Client: The target is a YlxQ family RNA-binding protein from Staphylococcus.

Target sequence: MKQPLLNFLGLAMRAGKVKSGESVILTEIKKQRLYLVLIASDASENTIKTLTNKCKSYHIPYRLISNRYELGEAVGKEARVNIGITDQGFAKKLISMIDE

Starting nanobody: QVKLQESGGGLVQPGESLTLSCAVSVRISSIFLMGWYRQAPGKQREMVASIFDDGITVYLDSVKGRFTVSRDNTKNTVKLQMNSLKPEDTAIYYCNAAIRRGSYFYDYWGQGTQVTVSS

A model of the two together, with the target as the first chain:
Amino acid sequence: MKQPLLNFLGLAMRAGKVKSGESVILTEIKKQRLYLVLIASDASENTIKTLTNKCKSYHIPYRLISNRYELGEAVGKEARVNIGITDQGFAKKLISMIDE
Amino acid sequence: QVKLQESGGGLVQPGESLTLSCAVSVRISSIFLMGWYRQAPGKQREMVASIFDDGITVYLDSVKGRFTVSRDNTKNTVKLQMNSLKPEDTAIYYCNAAIRRGSYFYDYWGQGTQVTVSS
């Protein structure tokens, strides 16, 4: 299950529909430019609280999945604790795959 | 093997329309994500419009409202309706298919078809 999800996240990255980095993600949340935030399940408690509280405040869906190394690899980086999806279609499909 | 063949490109005036079509050598219902990318001289290839196997669509922001992607499982084709064309839409347009094989998605590409909107 995780491998098809992570591979699909790579497809969203190649389509130009992914952003990463905490400051970037927080900015994009405030600007209502994200349709889904993915948070690594191994992120610190403070990071998880910060991101989830911001997502709730701005009514942006979020999911805790995977770990920072798998998420980083999926988007061509070493490690990433947060991934923002900038397209509604990719976001809807990702949510469907996660919630299966 | 997987073959994609584009048609429908050409030279048009600003404001005119074109329909691109892509024929596929495998059952289109088995293709997870299919659509169109474009590349203008000196620029990177960018996704223009794509459609998932369940009908969810994705568009480049600058073409929303002007372009429509659709697929016909019976005819085994994907189409791109391009309305209100602008000189900025001038590019080679490529049909693309992302097919799941096991745990991975593999990209397949057509040869490309030129769309030129005169300035």
């Amino acid at each position: 299950m995780k491998q098809p999800l992570l591979n699909f996240l790579g497809l969203a990255m190649r389509a130009g529909k992914v952003k990463s980095g905490e400051s970037v993600i927080l900015t994009e949340i405030k600007k209502q430019r994200l349709y889904l935030v993915l948070i690594a399940s191994d992120a610190s408690e403070n990071t998880i609280k910060t991101l989830t509280n911001k997502c709730k405040s701005y009514h942006i869906p979020y999911r805790l999945i995977s770990n920072r190394y798998e998420l980083g690899e999926a988007v061509g980086k070493e490690a990433r604790v947060n991934i923002g999806i900038t397209d509604q279609g990719f976001a809807k499909k990702l949510i469907s795959m996660i919630d299966e | 093997q997987v073959k994609l063949q584009e048609s429908g490109g050409g030279l048009v005036q600003p404001g005119e329309s074109l329909t691109l079509s892509c024929a596929v050598s495998v059952r289109i219902s088995s293709i997870f994500l299919m659509g169109w990318y474009r590349q203008a001289p000196g620029k990177q290839r960018e996704m223009v419009a794509s459609i998932f196997d369940d009908g969810i669509t994705v568009y480049l922001d600058s073409v929303k409202g002007r372009f429509t992607v659709s697929r016909d499982n019976t005819k085994n084709t994907v189409k791109l309706q391009m309305n209100s064309l602008k000189p900025e839409d001038t590019a080679i347009y490529y049909c693309n298919a992302a097919i799941r094989r096991g745990s991975y998605f593999y990209d397949y590409w057509g040869q490309g078809t030129q769309v030129t909107v005169s300035s």

Consultant: Every structure and outcome here is predicted, and none rests on a binding measurement.

Client: Numbering sequentially along each chain, the first round edits the binder's CDR3, F to T at position 105. What happens?

Consultant: By the model, it is far less likely to bind. F105 lies against the target's N7 and F8, with a backbone hydrogen bond to N7. With threonine, no reliable binding arrangement emerges. A small polar side chain probably cannot replace the ring's broad surface.

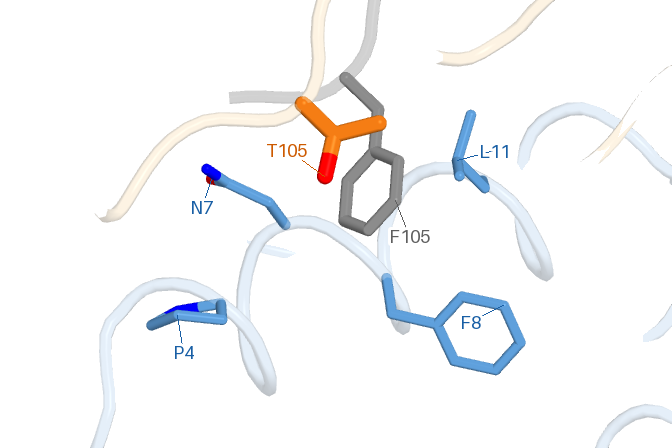
F to T at position 105 near target P4, N7, F8 and L11, with the old side chain gray, the new one orange and target residues blue. Only one of the repeated predictions is pictured each time, with dashes for its possible hydrogen bonds; the text counts only contacts that most of the models share.

Client: And next door, Y to N at position 104?

Consultant: The model rates this more likely to bind, so it becomes the parent sequence. Tyrosine rests against the target's N7, whereas asparagine hydrogen bonds to it, suggesting that this amide suits a polar partner. The binder's F32 also gains contact with target L11.

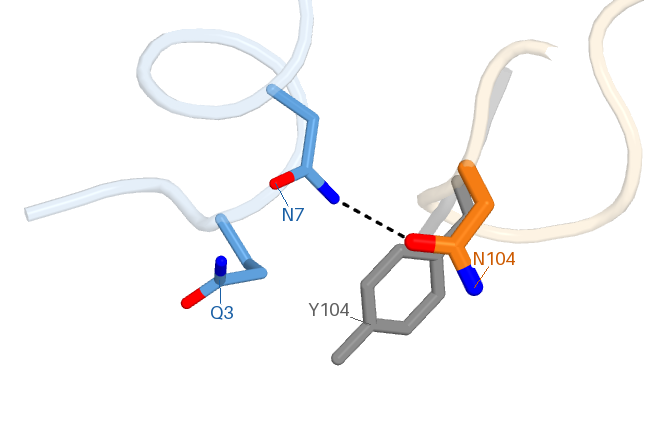
Y to N at position 104, beside target Q3 and N7.

Client: What about F to E at position 32, in CDR1?

Consultant: Binding becomes much less likely in the model. F32 reaches the target's F8, L11 and K93, while glutamate only grazes F8, and the binder's M47 loses target F90. A charge seems poorly suited to this largely hydrophobic patch, even with a lysine nearby.

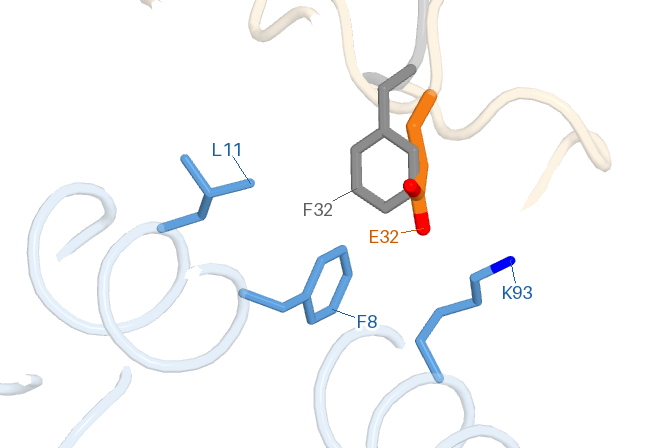
F to E at position 32, with target F8, L11 and K93.

Client: How does F to L at position 105 fare?

Consultant: It is far less likely to bind than the parent sequence, by the model. Leucine still meets the target's N7 and F8, but the binder's F32, M47 and I56 lose target L11, F90 and K92, respectively. Hydrophobicity alone seems insufficient, and the ring's shape may help seat the wider interface.

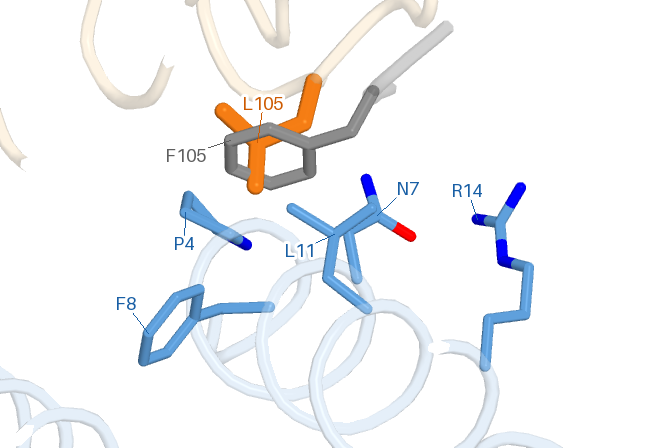
F to L at position 105, with target N7, F8 and L11.

Client: Next come F to L at position 52, I to V at position 56 and R to T at position 100.

Consultant: Together they make binding far less likely, by the model. In the parent sequence's CDR2, F52 covers target F8, F90 and K93, and I56 meets target G89 and K92. In CDR3, R100 just brushes target P4. The variant has no dependable placement. Smaller side chains may leave gaps, but no single edit can be blamed.

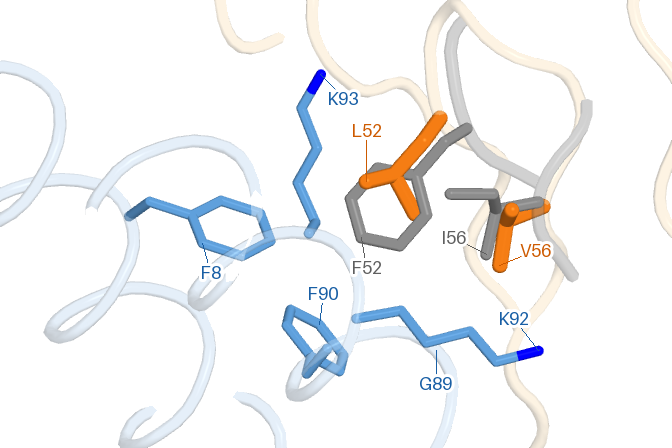
F to L at position 52 and I to V at position 56, near target F8, G89, F90, K92 and K93.

Client: What does I to N at position 56 do alone?

Consultant: The modelled chance of binding drops sharply. Isoleucine sits against the target's G89 and K92, while asparagine leaves the complex uncertain. Glycine's exposed backbone and lysine's carbon chain plausibly suit a nonpolar neighbour better than an amide.

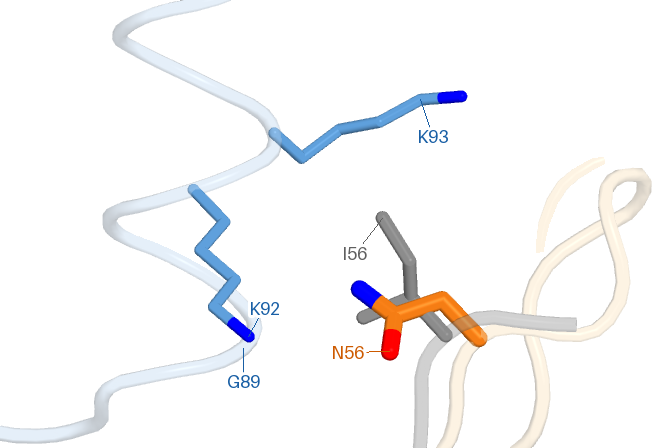
I to N at position 56, near target G89, K92 and K93.

Client: And D to H at position 107, in CDR3?

Consultant: That is less likely to bind, by the model. Aspartate forms a salt bridge with the target's R14. Histidine gives this up and touches target L11, which the binder's F32 loses. The new contact apparently cannot make up for the charge pair.

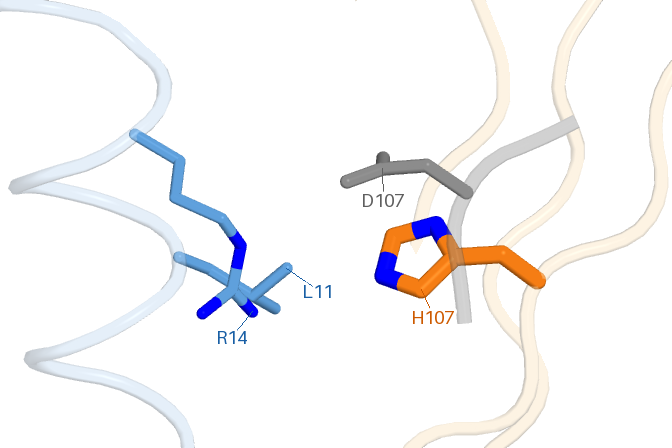
D to H at position 107, with target L11 and R14.

Client: Take D to Y at position 54, R to L at position 100 and F to M at position 105.

Consultant: The model finds this combination much less likely to bind and cannot place it with confidence. It removes D54's salt bridge from CDR2 to target K93, R100's faint contact with target P4, and the ring against target N7 and F8. Losing that ring fits earlier rounds, but the effects cannot be separated.

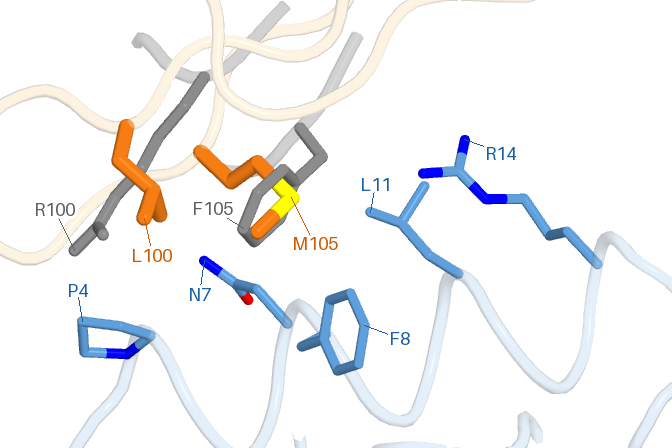
F to M at position 105 and R to L at position 100, near target P4, N7 and F8.

Client: What happens with F to W at position 52?

Consultant: Predicted binding is far less likely. Phenylalanine fits against the target's F8, F90 and K93, but tryptophan yields no convincing complex. It is still aromatic, so its bulk or shape may be the difficulty.

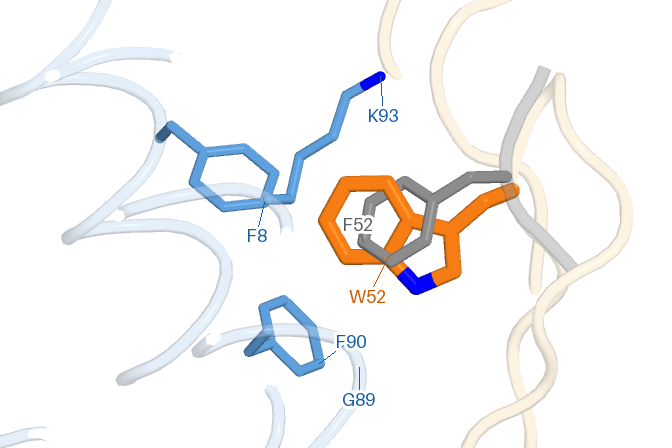
F to W at position 52, near target F8, F90 and K93.

Client: And F to V at position 105?

Consultant: By the model, this is much less likely to bind. Valine keeps target N7 but loses F8. The binder's F32 and A98 lose target L11, and its M47 loses target F90. New hydrogen bonds from binder Y37 and N96 to target R14 apparently do not offset the lost hydrophobic packing.

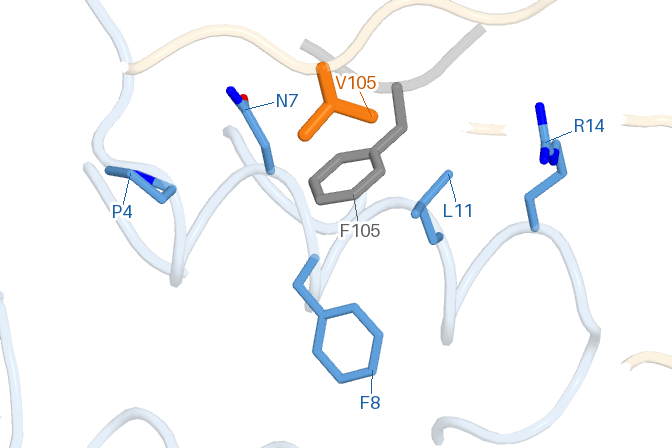
F to V at position 105, with target N7, F8, L11 and R14.

Client: What about M to L at position 34, in CDR1?

Consultant: This version is more likely to bind, by the model, and becomes the parent sequence, retaining N104. Neither side chain touches the target consistently, so the contacts do not explain the gain. An effect on the nanobody's internal packing is possible.

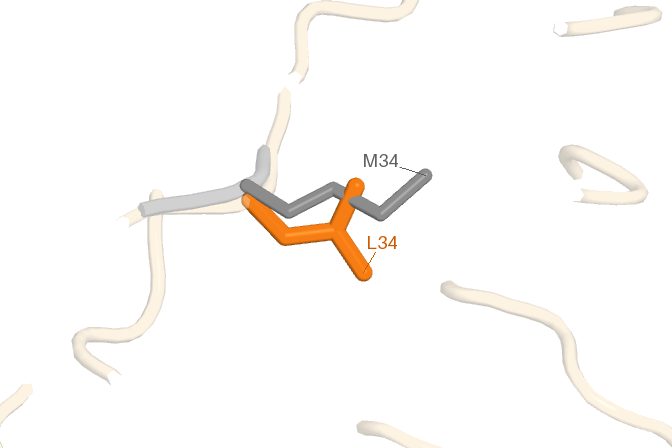
M to L at position 34, with no target residue close enough to draw.

Client: How about D to M at position 53, in CDR2?

Consultant: The model puts its chance of binding lower. Aspartate pairs with the target's K93, whereas methionine finds no lasting partner. Binder F32 also loses K93, and I56 loses target G89. Binder Y37 gains a hydrogen bond to target R14 and F105 reaches target L11, but the missing charge seems to matter more.

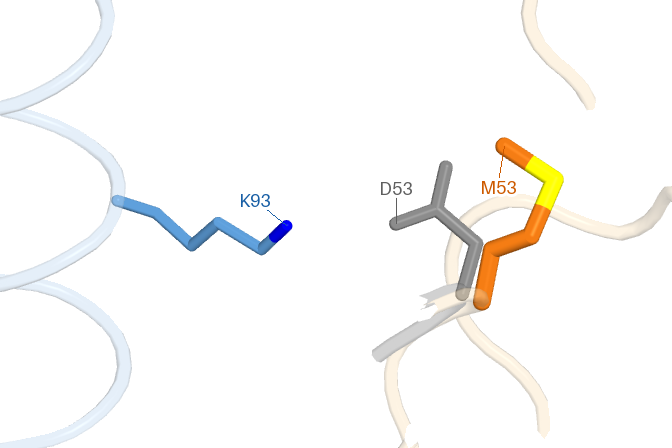
D to M at position 53, beside target K93.

Client: And its neighbour, D to L at position 54?

Consultant: Binding is far less likely, the model says. This aspartate also forms a salt bridge with the target's K93, which leucine hardly reaches. The lysine appears to favor two acidic partners, with the loss at 54 costing more in these edits.

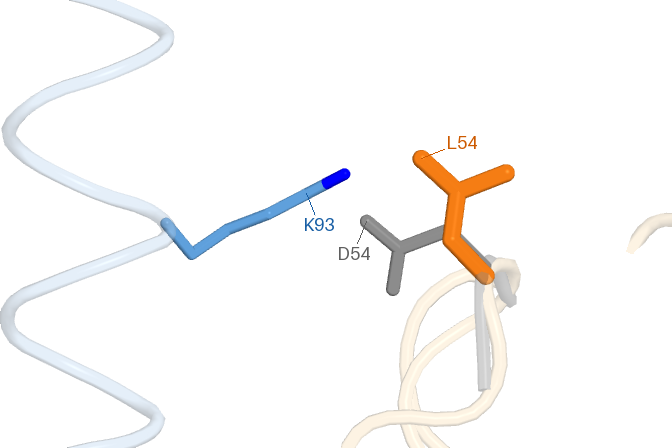
D to L at position 54, beside target K93.

Client: Now A to S at position 98, F to A at position 105 and D to Y at position 107.

Consultant: These CDR3 edits leave it much less likely to bind, by the model, with no trustworthy arrangement. In the parent sequence, A98 touches target L11, F105 covers target N7 and F8, and D107 pairs with target R14. Hydrophobic surface and a charge disappear together, so their shares are unknown.

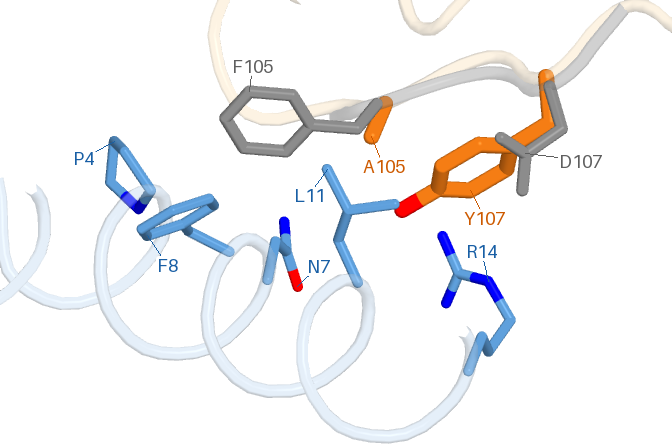
F to A at position 105 and D to Y at position 107, laid onto the parent sequence's pose near target N7, F8, L11 and R14.

Client: What does A to E at position 98 give?

Consultant: A design far less likely to bind, by the model. Glutamate still touches the target's L11, and binder V58 gains target G89, but binder D107 loses its salt bridge to target R14. A larger, charged residue beside leucine may disturb the loop's fit.

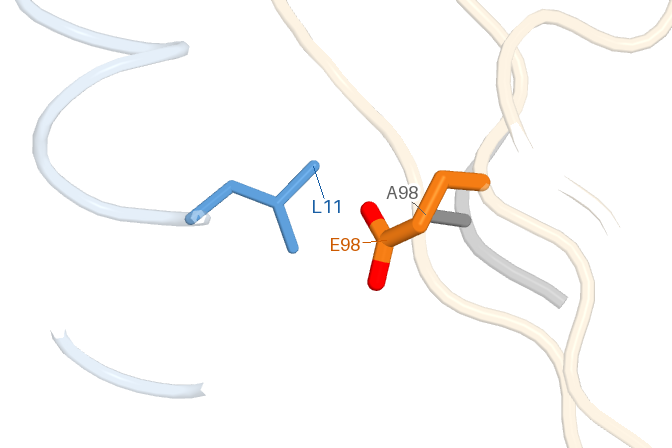
A to E at position 98, beside target L11.

Client: Consider F to G at position 52, R to L at position 100 and S to I at position 103.

Consultant: The model makes this less likely to bind, and the nanobody sits differently. Glycine loses F52's contacts with target F8, F90 and K93. Position 100 moves from target P4 to F8. Position 103 trades target Q3, P4 and a backbone hydrogen bond to N7 for contact with K93. With the whole arrangement changed, individual edits are hard to judge.

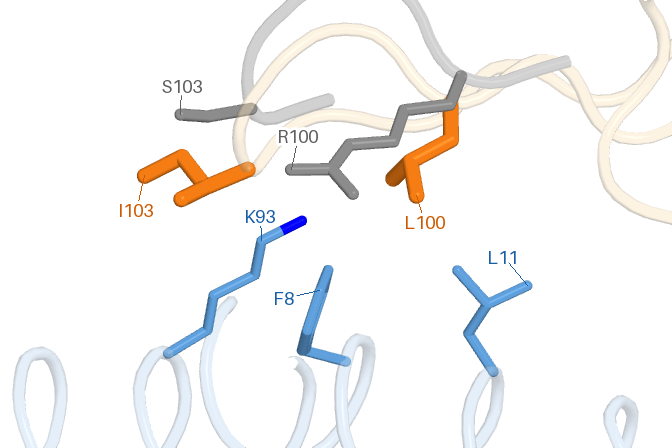
S to I at position 103 and R to L at position 100, with the old binder laid onto the new pose near target F8, L11 and K93.

Client: What about I to T at position 56, S to D at position 103 and N to D at position 104?

Consultant: The chance of binding falls, by the model. Both aspartates preserve the earlier contacts, including hydrogen bonds to target N7. Threonine only skims target G89 and K92, though binder F52 gains G89. Looser packing at 56 or the adjacent negative charges could be responsible.

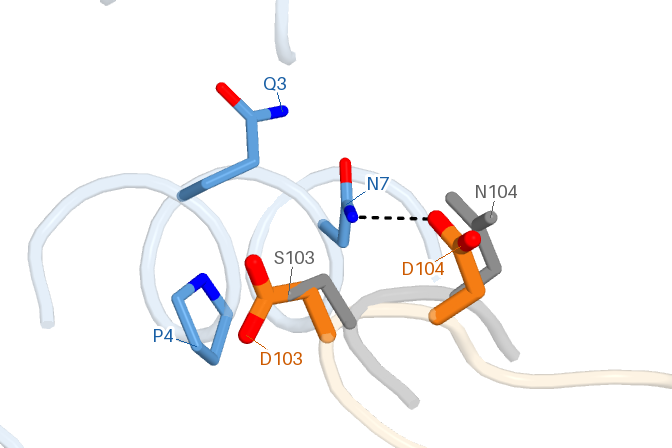
S to D at position 103 and N to D at position 104, with target Q3, P4 and N7.

Client: And R to Y at position 100?

Consultant: It is much less likely to bind, according to the model. Arginine touches target P4, while tyrosine touches P4 and N7 and hydrogen bonds to the backbone of P4 and F8. Binder V58 and F105 gain target G89 and L11, respectively. However, binder N104 loses its bond to N7, F105 loses F8, and A98 loses L11. Tyrosine's gains seem to displace more useful contacts.

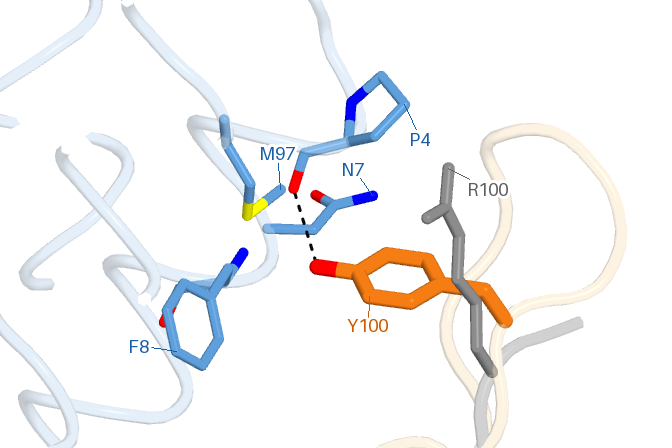
R to Y at position 100, with target P4, N7 and F8.

Client: How do D to E at position 53, T to Q at position 57 and D to E at position 107 fare?

Consultant: By the model, the result is more likely to bind, and all three carry forward. E53 keeps the salt bridge to target K93. E107 keeps the one to target R14 and adds target L11, which binder F105 also reaches. In CDR2, Q57 loses threonine's slight contact with target G89. Longer acids may add reach while preserving charge, but no edit is isolated.

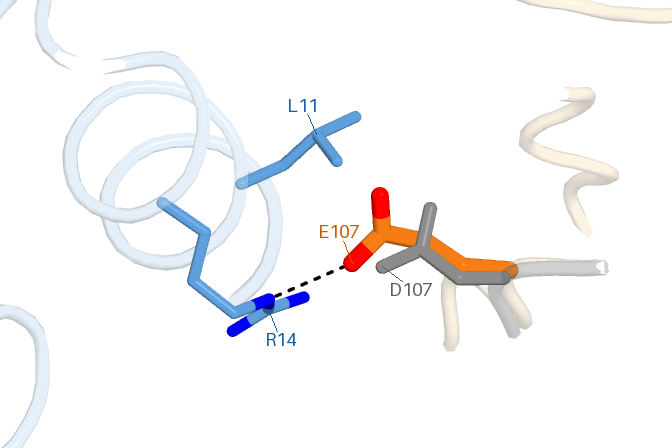
D to E at position 107, with target L11 and R14.

Client: Which design is best overall?

Consultant: That one, carrying L34, E53, Q57, N104 and E107. The model finds it far more likely to bind than the starting nanobody and is confident of its interface.

Final sequence: QVKLQESGGGLVQPGESLTLSCAVSVRISSIFLLGWYRQAPGKQREMVASIFEDGIQVYLDSVKGRFTVSRDNTKNTVKLQMNSLKPEDTAIYYCNAAIRRGSNFYEYWGQGTQVTVSS

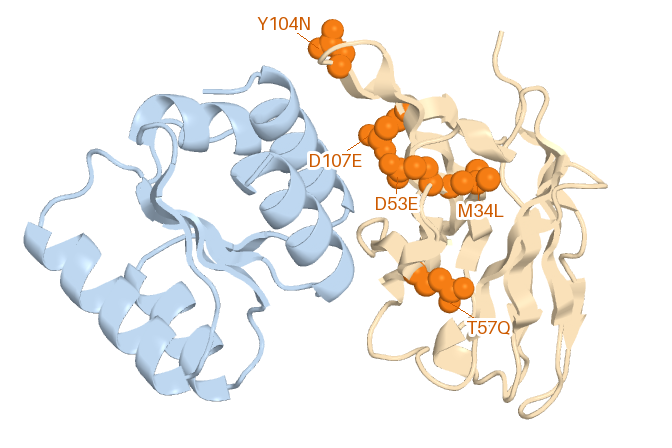
The final complex, with the target pale blue, the binder pale orange and side chains that differ from the start as orange spheres.

Client: What does this target want from a binder?

Consultant: The predictions favor hydrophobic cover over the target's helical F8, L11 and F90, with phenylalanine at binder positions 32, 52 and 105, small alanine at 98, and isoleucine at 56 against target G89. Binder L33, M47 and V58 also contact F90, though they are never varied.

Around that patch, they favor acids at binder positions 53 and 54 for target K93, an acid at 107 for target R14, and asparagine at 104 to hydrogen bond with target N7. Leucine is preferred to methionine at 34, without steady target contact.

They argue against shrinking the ring at 105, enlarging it at 52, putting charge at 32 or 98, making 56 polar, or removing the salt bridges. Extra contacts, like those of tyrosine at 100, are not favored when established ones are lost with them.